Designing a helical minibinder for a HigA2-like domain from Acinetobacter

The chemical problem at this site is that one small binder has to satisfy two kinds of surface. The target, a HigA2-like helix-turn-helix domain-containing protein from Acinetobacter, presents a loop with exposed backbone groups that need hydrogen bonds, beside helices whose greasy side chains are mixed with charged ones. Every structure and every effect on binding described here is computed by a model, and none is measured.

The target sequence is: MSKIDTQIRHITQPTDNIFADLGLEDAGNLKKEADALANAKLALTRVVADWVQENHFKQEEAAEILGVSRPRLSDAINAKISKFTLDALVTMVSKTGHSITISITN

The starting binder, three helices in 65 residues, is: SYLEEQIEEFLSELIKKGKASSKQVKVKRKYLRGREKRNGKNPENYKNLLFQIKEAVEVVKFIRQ

Structure prediction before any mutation:
């Protein structure tokens, strides 16, 4: 049975599969891709947050180094990944002086 | 609202990638706007729905035809 939400009290959970709710083909694989994207973004935000903390930067100082506004940096530090594309986070991390290497695990 | 903008971007990408017709998108819009209206007063629900839609937009953009 389709999970089209006709109930008043449906509460969206992070584990919900929006692709399945809409009846899209390949919903399972699309959800796996979305989850992988979210996890990659979270890892990159941790790098930025750790870099700021380890160097004892004020957020304004760190934002200037990274070429972003202070509110933009705050969103990254607080892992508000819905506000970022993967490209934006990779660019931000590259400006911290880190080298990014991608490893695939089984 | 920002969520409404992301919903429209998601639906536009579905049409662009051949995953939904214009007619099917009208039904999907009504569904998503309904969840927005029912869930928008709960900040956690709003946050989770926005998260799901934004990630979905990004994923759909990279679907190969």
């Amino acid at each position: 049975m389709s999970k089209i939400d006709t109930q008043i009290r449906h509460i969206t959970q992070p584990t919900d599969n929006i692709f399945a709710d809409l009846g899209l083909e390949d919903a399972g694989n699309l959800k796996k891709e979305a989850d992988a994207l979210a996890n990659a973004k979270l890892a990159l935000t941790r790098v930025v947050a750790d870099w700021v903390q380890e160097n004892h930067f004020k957020q304004e100082e760190a934002a200037e180094i990274l070429g972003v506004s202070r509110p933009r940096l705050s969103d990254a530090i607080n892992a508000k990944i819905s506000k970022f594309t993967l490209d934006a986070l990779v660019t931000m991390v590259s400006k911290t002086g880190h080298s990014i290497t991608i490893s695939i695990t089984n | 609202s920002y969520l409404e903008e992301q919903i429209e971007e998601f639906l536009s990408e579905l049409i662009k990638k051949g995953k939904a017709s214009s007619k099917q998108v009208k039904v999907k819009r009504k569904y998503l706007r309904g969840r927005e209206k029912r869930n928008g007063k709960n900040p956690e629900n709003y946050k989770n729905l926005l998260f799901q839609i934004k990630e979905a937009v990004e994923v759909v953009k990279f679907i190969r035809q």

Each mutant is made from the running best and compared with it, beginning with this starting design.

For binding to the target, histidine in place of Asn45 with asparagine in place of Gln52 is predicted to be beneficial. Both sit on binder helix 3, facing the target's loop. His45 keeps the backbone hydrogen bond to target Thr12 and adds packing and side-chain bonding there. The shorter Asn52 still bonds to the backbone of target Gln13 but releases Pro14 and Asp16. A closer fit to the loop may explain the gain, though neither change is isolated. Both are carried forward.

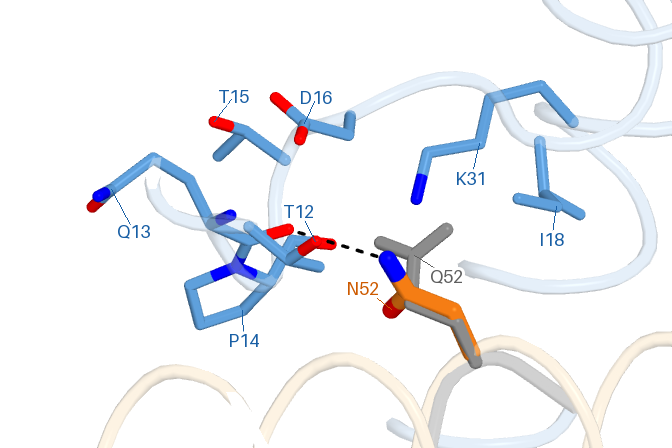
Asparagine in place of Gln52 near target Gln13, Pro14 and Asp16, with the old side chain gray, the new one orange and target residues blue. Throughout, dashed lines are the polar contacts of just the one model drawn; only those that persist from model to model count as bonds in the text.

Swapping in isoleucine for Glu55 and lysine for Phe62 is expected to make a stronger binder. Further along helix 3, position 55 trades a salt bridge with target Lys41 for nonpolar contact with Ala34. Phe62 has no lasting contact, and Lys62 only grazes target Leu37. Covering a small hydrophobic residue may be worth more than the salt bridge, especially as binder Glu58 also pairs with Lys41. Both changes join the running best.

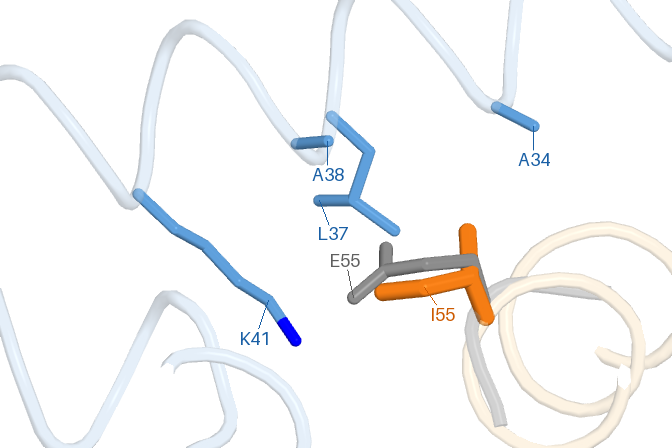
Isoleucine in place of Glu55 beside target Ala34, Leu37, Ala38 and Lys41.

Phenylalanine in place of Leu14 with valine in place of Leu49 is modelled as strongly unfavorable. On helix 1, Phe14 reaches target Leu22 as well as Leu24, while Val49 on helix 3 still meets Thr12. However, binder Leu32 loses target Ile18, and binder Arg35 loses Thr12 and Asp16. The altered shapes may unseat helix 2, which carries both residues. The mutant is dropped.

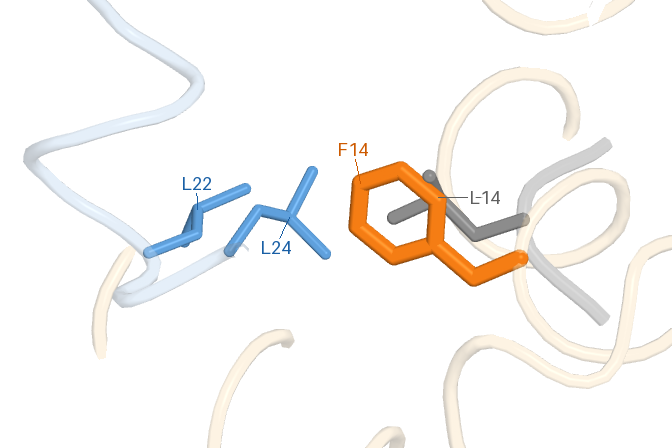
Phenylalanine in place of Leu14 next to target Leu22 and Leu24.

The model says that phenylalanine in place of Arg38, leucine in place of Asn48, serine in place of Phe51 and valine in place of Ile55 leave the interface about as strong as before. Phe38 spreads over target Arg9 through Ile11, and Val55 holds Ala34. Meanwhile Leu48 cannot hydrogen bond to the target's Thr12 backbone, binder His45 loses its bonds there, and Ser51 scarcely reaches target Ile81. Gains and losses may cancel. The running best stands.

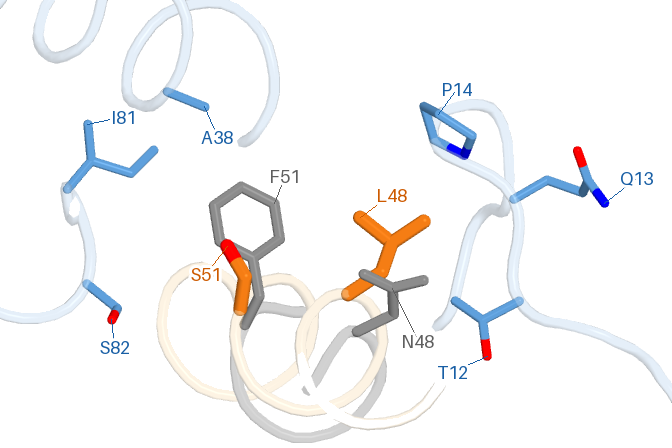
Leucine in place of Asn48 and serine in place of Phe51, with target Thr12, Gln13, Pro14 and Ile81.

If phenylalanine in place of Arg35 and asparagine in place of Arg38 are tested together, the mutant is predicted to come out behind the running best. From helix 2, Arg35 hydrogen bonds to target Thr12 and pairs with Asp16 and Asp21. Phe35 lies against the loop and Asp21 but offers no charge, and Asn38 gives up target Ile8. Leaving the acidic residues without their partner is a plausible cost. Neither change is kept.

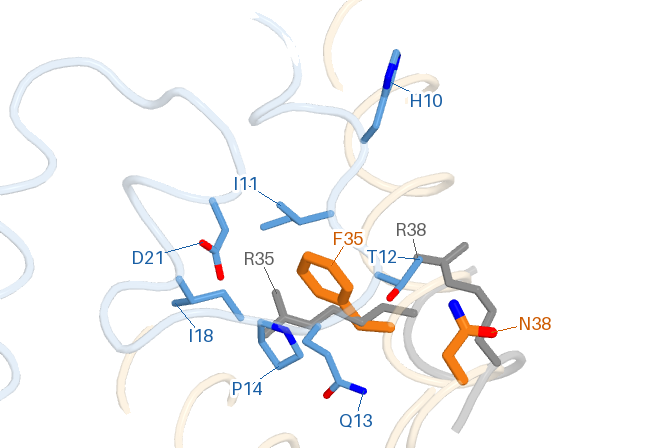
Phenylalanine in place of Arg35 and asparagine in place of Arg38, near target Thr12, Gln13, Pro14 and Asp21.

For binding, glutamate in place of Lys23, isoleucine in place of Tyr31, glutamate in place of Lys54 and isoleucine in place of Val57 are computed to be beneficial. Ile31 on helix 2 keeps target Leu22 and leaves Asp21, against which binder Arg35 now rests, having let go of Thr12 and Asp16. Glu54 on helix 3 bonds to the side chain of target Ser82, where lysine used the backbone. Positions 23 and 57 stay clear of the target. Binder Phe10 and Ile53 both pick up target Ile18, so better hydrophobic burial may contribute. All four changes go forward, with the credit undivided.

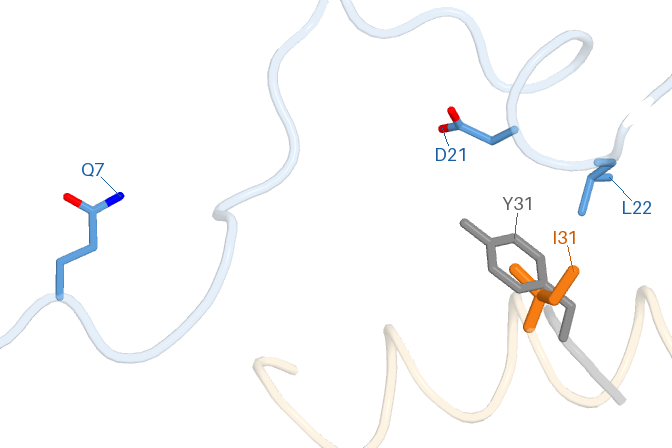
Isoleucine in place of Tyr31 beside target Asp21 and Leu22.

Swapping in methionine for Ile31 and aspartate for Glu58 is predicted to make a weaker binder. Met31 touches target Asp21 as well as Leu22. On helix 3, Asp58 preserves the salt bridge to target Lys41 but, being a carbon shorter, misses Leu37. Binder Phe10 also loses target Phe19. Charge alone may be insufficient at position 58, and the pair is discarded.

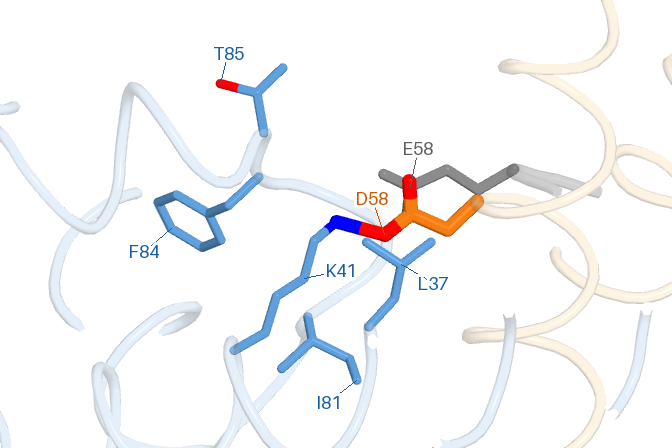
Aspartate in place of Glu58 near target Leu37 and Lys41.

Aspartate in place of Lys19 with alanine in place of Leu32 is computed to be very unfavorable. Binder position 19, in a loop, only brushes target Leu24 either way. Leu32 on helix 2 covers target Ile18 and Leu22, whereas alanine hardly reaches Leu22, and binder Phe10 and Ile53 lose Ile18 too. A hole in this hydrophobic cluster seems the likelier cause. The running best is unchanged.

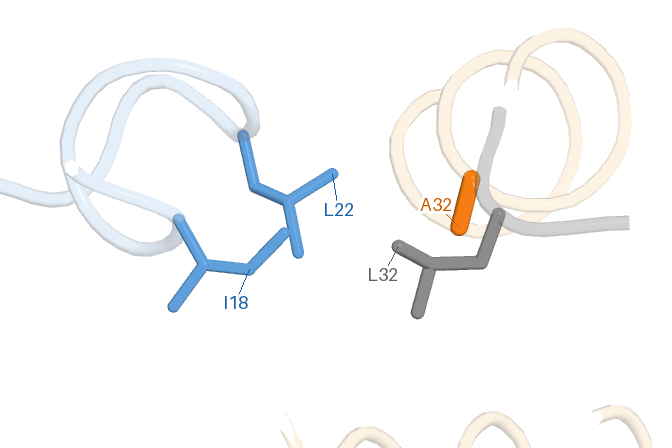
Alanine in place of Leu32 facing target Ile18 and Leu22.

The model says that isoleucine in place of Leu32 with tyrosine in place of Glu58 greatly weakens the interface. Isoleucine branches nearer the backbone than leucine, and here keeps target Leu22 but misses Ile18. Tyr58 lies against target Leu37 and Lys41 without a salt bridge. Either loss could be responsible, and neither change stays.

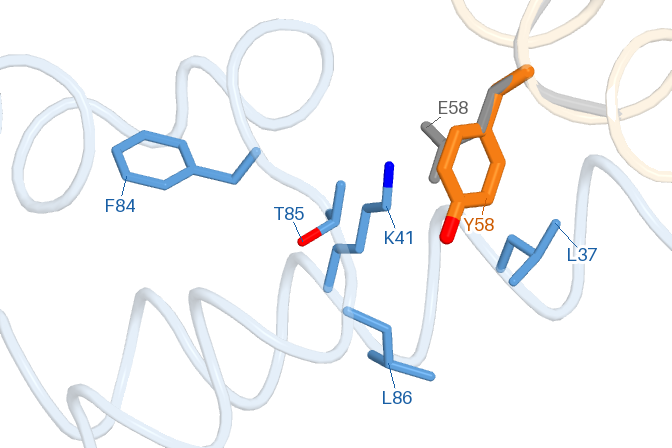
Tyrosine in place of Glu58 against target Leu37 and Lys41.

If arginine in place of Ile31 and phenylalanine in place of Ala56 are tested, they are expected to finish far behind the running best. Arg31 exchanges target Leu22 for a backbone hydrogen bond to Asp21. Ala56 on helix 3 touches only target Phe19, while the ring also reaches Ile18, Lys31 and Ala34. Binder Phe10 and Leu32 lose target Ile18, which suggests that the ring crowds out existing partners. The mutant is set aside.

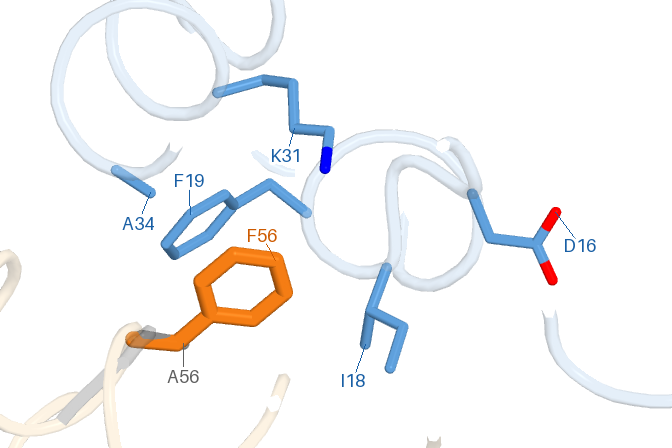
Phenylalanine in place of Ala56 among target Ile18, Phe19, Lys31 and Ala34.

For binding, tyrosine in place of Leu14, histidine in place of Asn42, methionine in place of Leu49 and proline in place of Lys62 are predicted to be severely detrimental. Tyr14 adds target Leu30 and a bond to the Glu25 backbone, His42 in a binder loop settles on target Ile11, and Met49 keeps Thr12. Yet binder Phe10 and Leu32 again lose target Ile18, and Pro62, now out of contact, may distort the end of helix 3. None is retained.

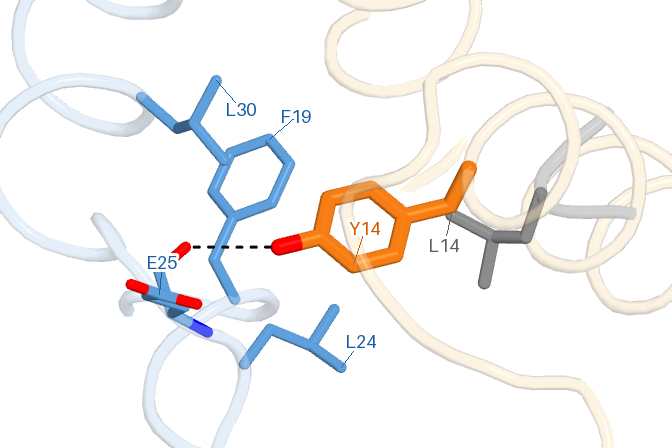
Tyrosine in place of Leu14 near target Leu24, Glu25 and Leu30.

Swapping in glutamine for Glu54 and lysine for Glu58 is expected to make a much weaker binder. Gln54 preserves the contacts with target Ser82. Lys58 still lies on target Leu37 but brings positive charge close to Lys41, making repulsion the natural suspect. Further away, binder His45 loses its bonds to target Thr12. Both glutamates stay.

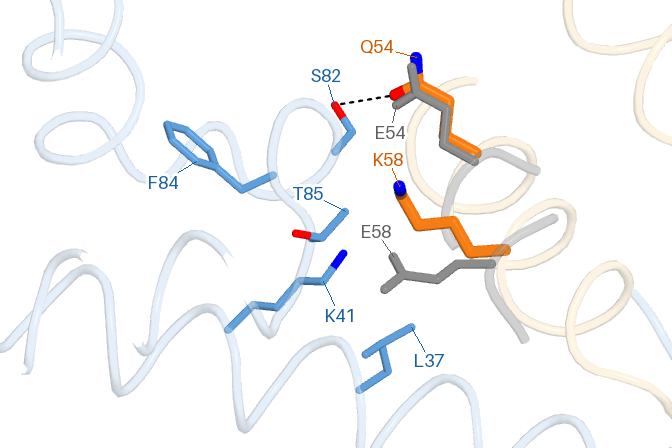
Lysine in place of Glu58 and glutamine in place of Glu54, with target Leu37, Lys41 and Ser82.

Leucine in place of Asn42, aspartate in place of Phe51, arginine in place of Ile53 and alanine in place of Val59 are modelled as highly unfavorable. The model cannot place this mutant reliably, so its new contacts are unknown. In the running best, Phe51 covers target Ala38 and Ile81, Ile53 meets Ile18, and Val59 spans Phe19, Glu33 and Ala34. Charging or shrinking them presumably strips much of helix 3's nonpolar face. The mutant is dropped.

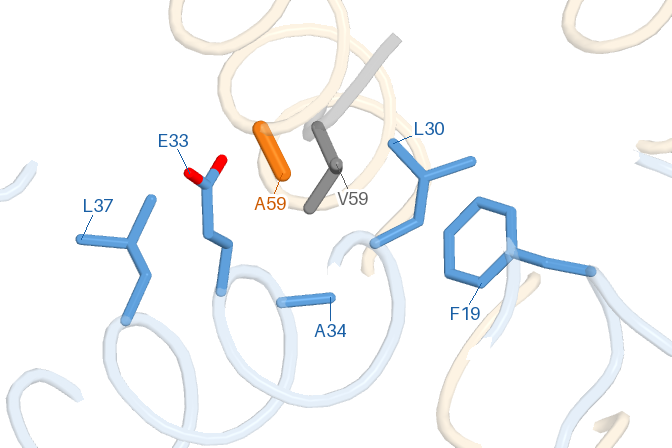
Alanine in place of Val59, shown with target Phe19, Glu33 and Ala34.

The model says that arginine in place of Lys28, glutamate in place of Arg35, leucine in place of Glu54 and tyrosine in place of Glu58 sharply weaken the interface. The binding arrangement is again too uncertain to read. Chemically, the changes remove the binder's charge partners for target Asp21 and Lys41 and its hydrogen bond to Ser82, which may together explain the result. Nothing is carried forward.

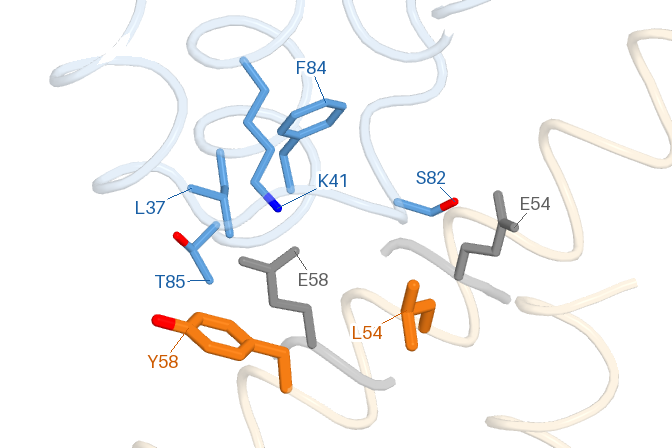
Tyrosine in place of Glu58 and leucine in place of Glu54, shown with target Leu37, Lys41 and Ser82.

If tyrosine in place of Arg35 and methionine in place of Ile55 are tested, they are predicted to trail the running best. Tyr35 turns the salt bridge with target Asp21 into a hydrogen bond. Met55 moves onto target Leu37, leaving Ala34 and Ala38, both of which Ile55 now covers. Each looks a poorer match than the original, and the running best holds.

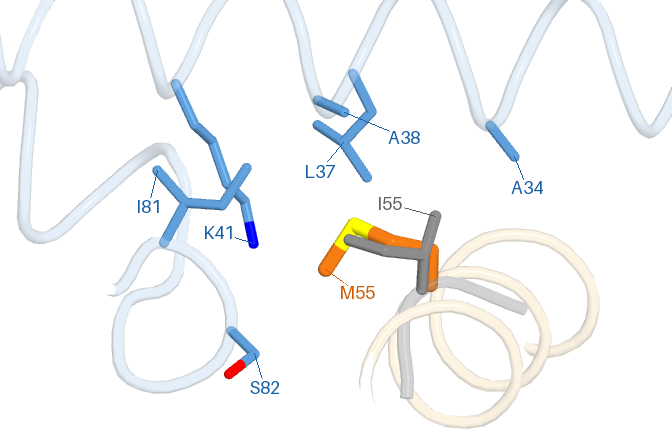
Methionine in place of Ile55 beside target Ala34, Leu37 and Ala38.

For binding, isoleucine in place of Lys28, serine in place of His45, arginine in place of Asn52 and valine in place of Glu58 are computed to be strongly detrimental. Ile28 on helix 2 loses the hydrogen bond to target Leu22's backbone, Ser45 releases Thr12, and Val58 abandons Leu37 and Lys41 for Ser82. Arg52 finds the target's Pro14 backbone and a salt bridge to Asp35, apparently too little compensation, since binder Phe10 also slips off target Ile18 and Phe19. These changes are discarded.

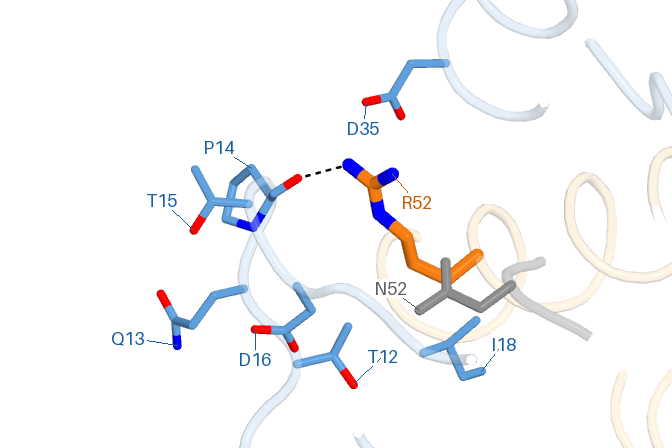
Arginine in place of Asn52 near target Pro14 and Asp35.

The best design overall carries Glu23, Ile31, His45, Asn52, Glu54, Ile55, Ile57 and Lys62. It is predicted to bind far better than the start, with a confidently modelled interface.

Its sequence is: SYLEEQIEEFLSELIKKGKASSEQVKVKRKILRGREKRNGKNPEHYKNLLFNIEIAIEVVKKIRQ

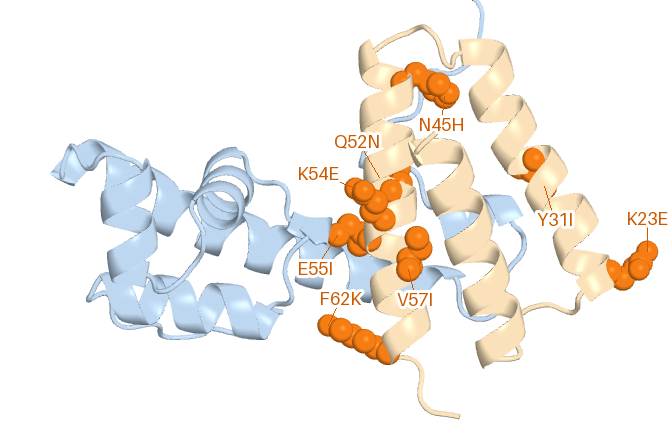
The whole final complex, with the target pale blue, the binder pale orange and side chains that differ from the start as orange spheres.

Since every mutant combines changes, preferences at single positions are inferences. The predictions favor a closely fitted hydrophobic cluster around target Ile18, Phe19, Leu22 and Leu24, supplied by binder Phe10, Leu14, Ile31, Leu32, Ile53, Val59 and a small Ala56. They favor a branched nonpolar residue at binder position 55 over target Ala34, and hydrogen-bonding side chains such as His45 and Asn52 along target Thr12 and Gln13. At the edges, they favor binder Lys28 on the target's Leu22 backbone, Arg35 opposite Asp21, and Glu54 at Ser82, while Glu58 has both the length to cover target Leu37 and the charge to pair with Lys41.

The predictions argue against aromatic rings at binder positions 14 and 56, a smaller or differently branched residue at 32, loss of positive charge at 35, and like charge beside target Lys41. Above all, they warn against new contacts gained at the expense of the existing packing around target Ile18.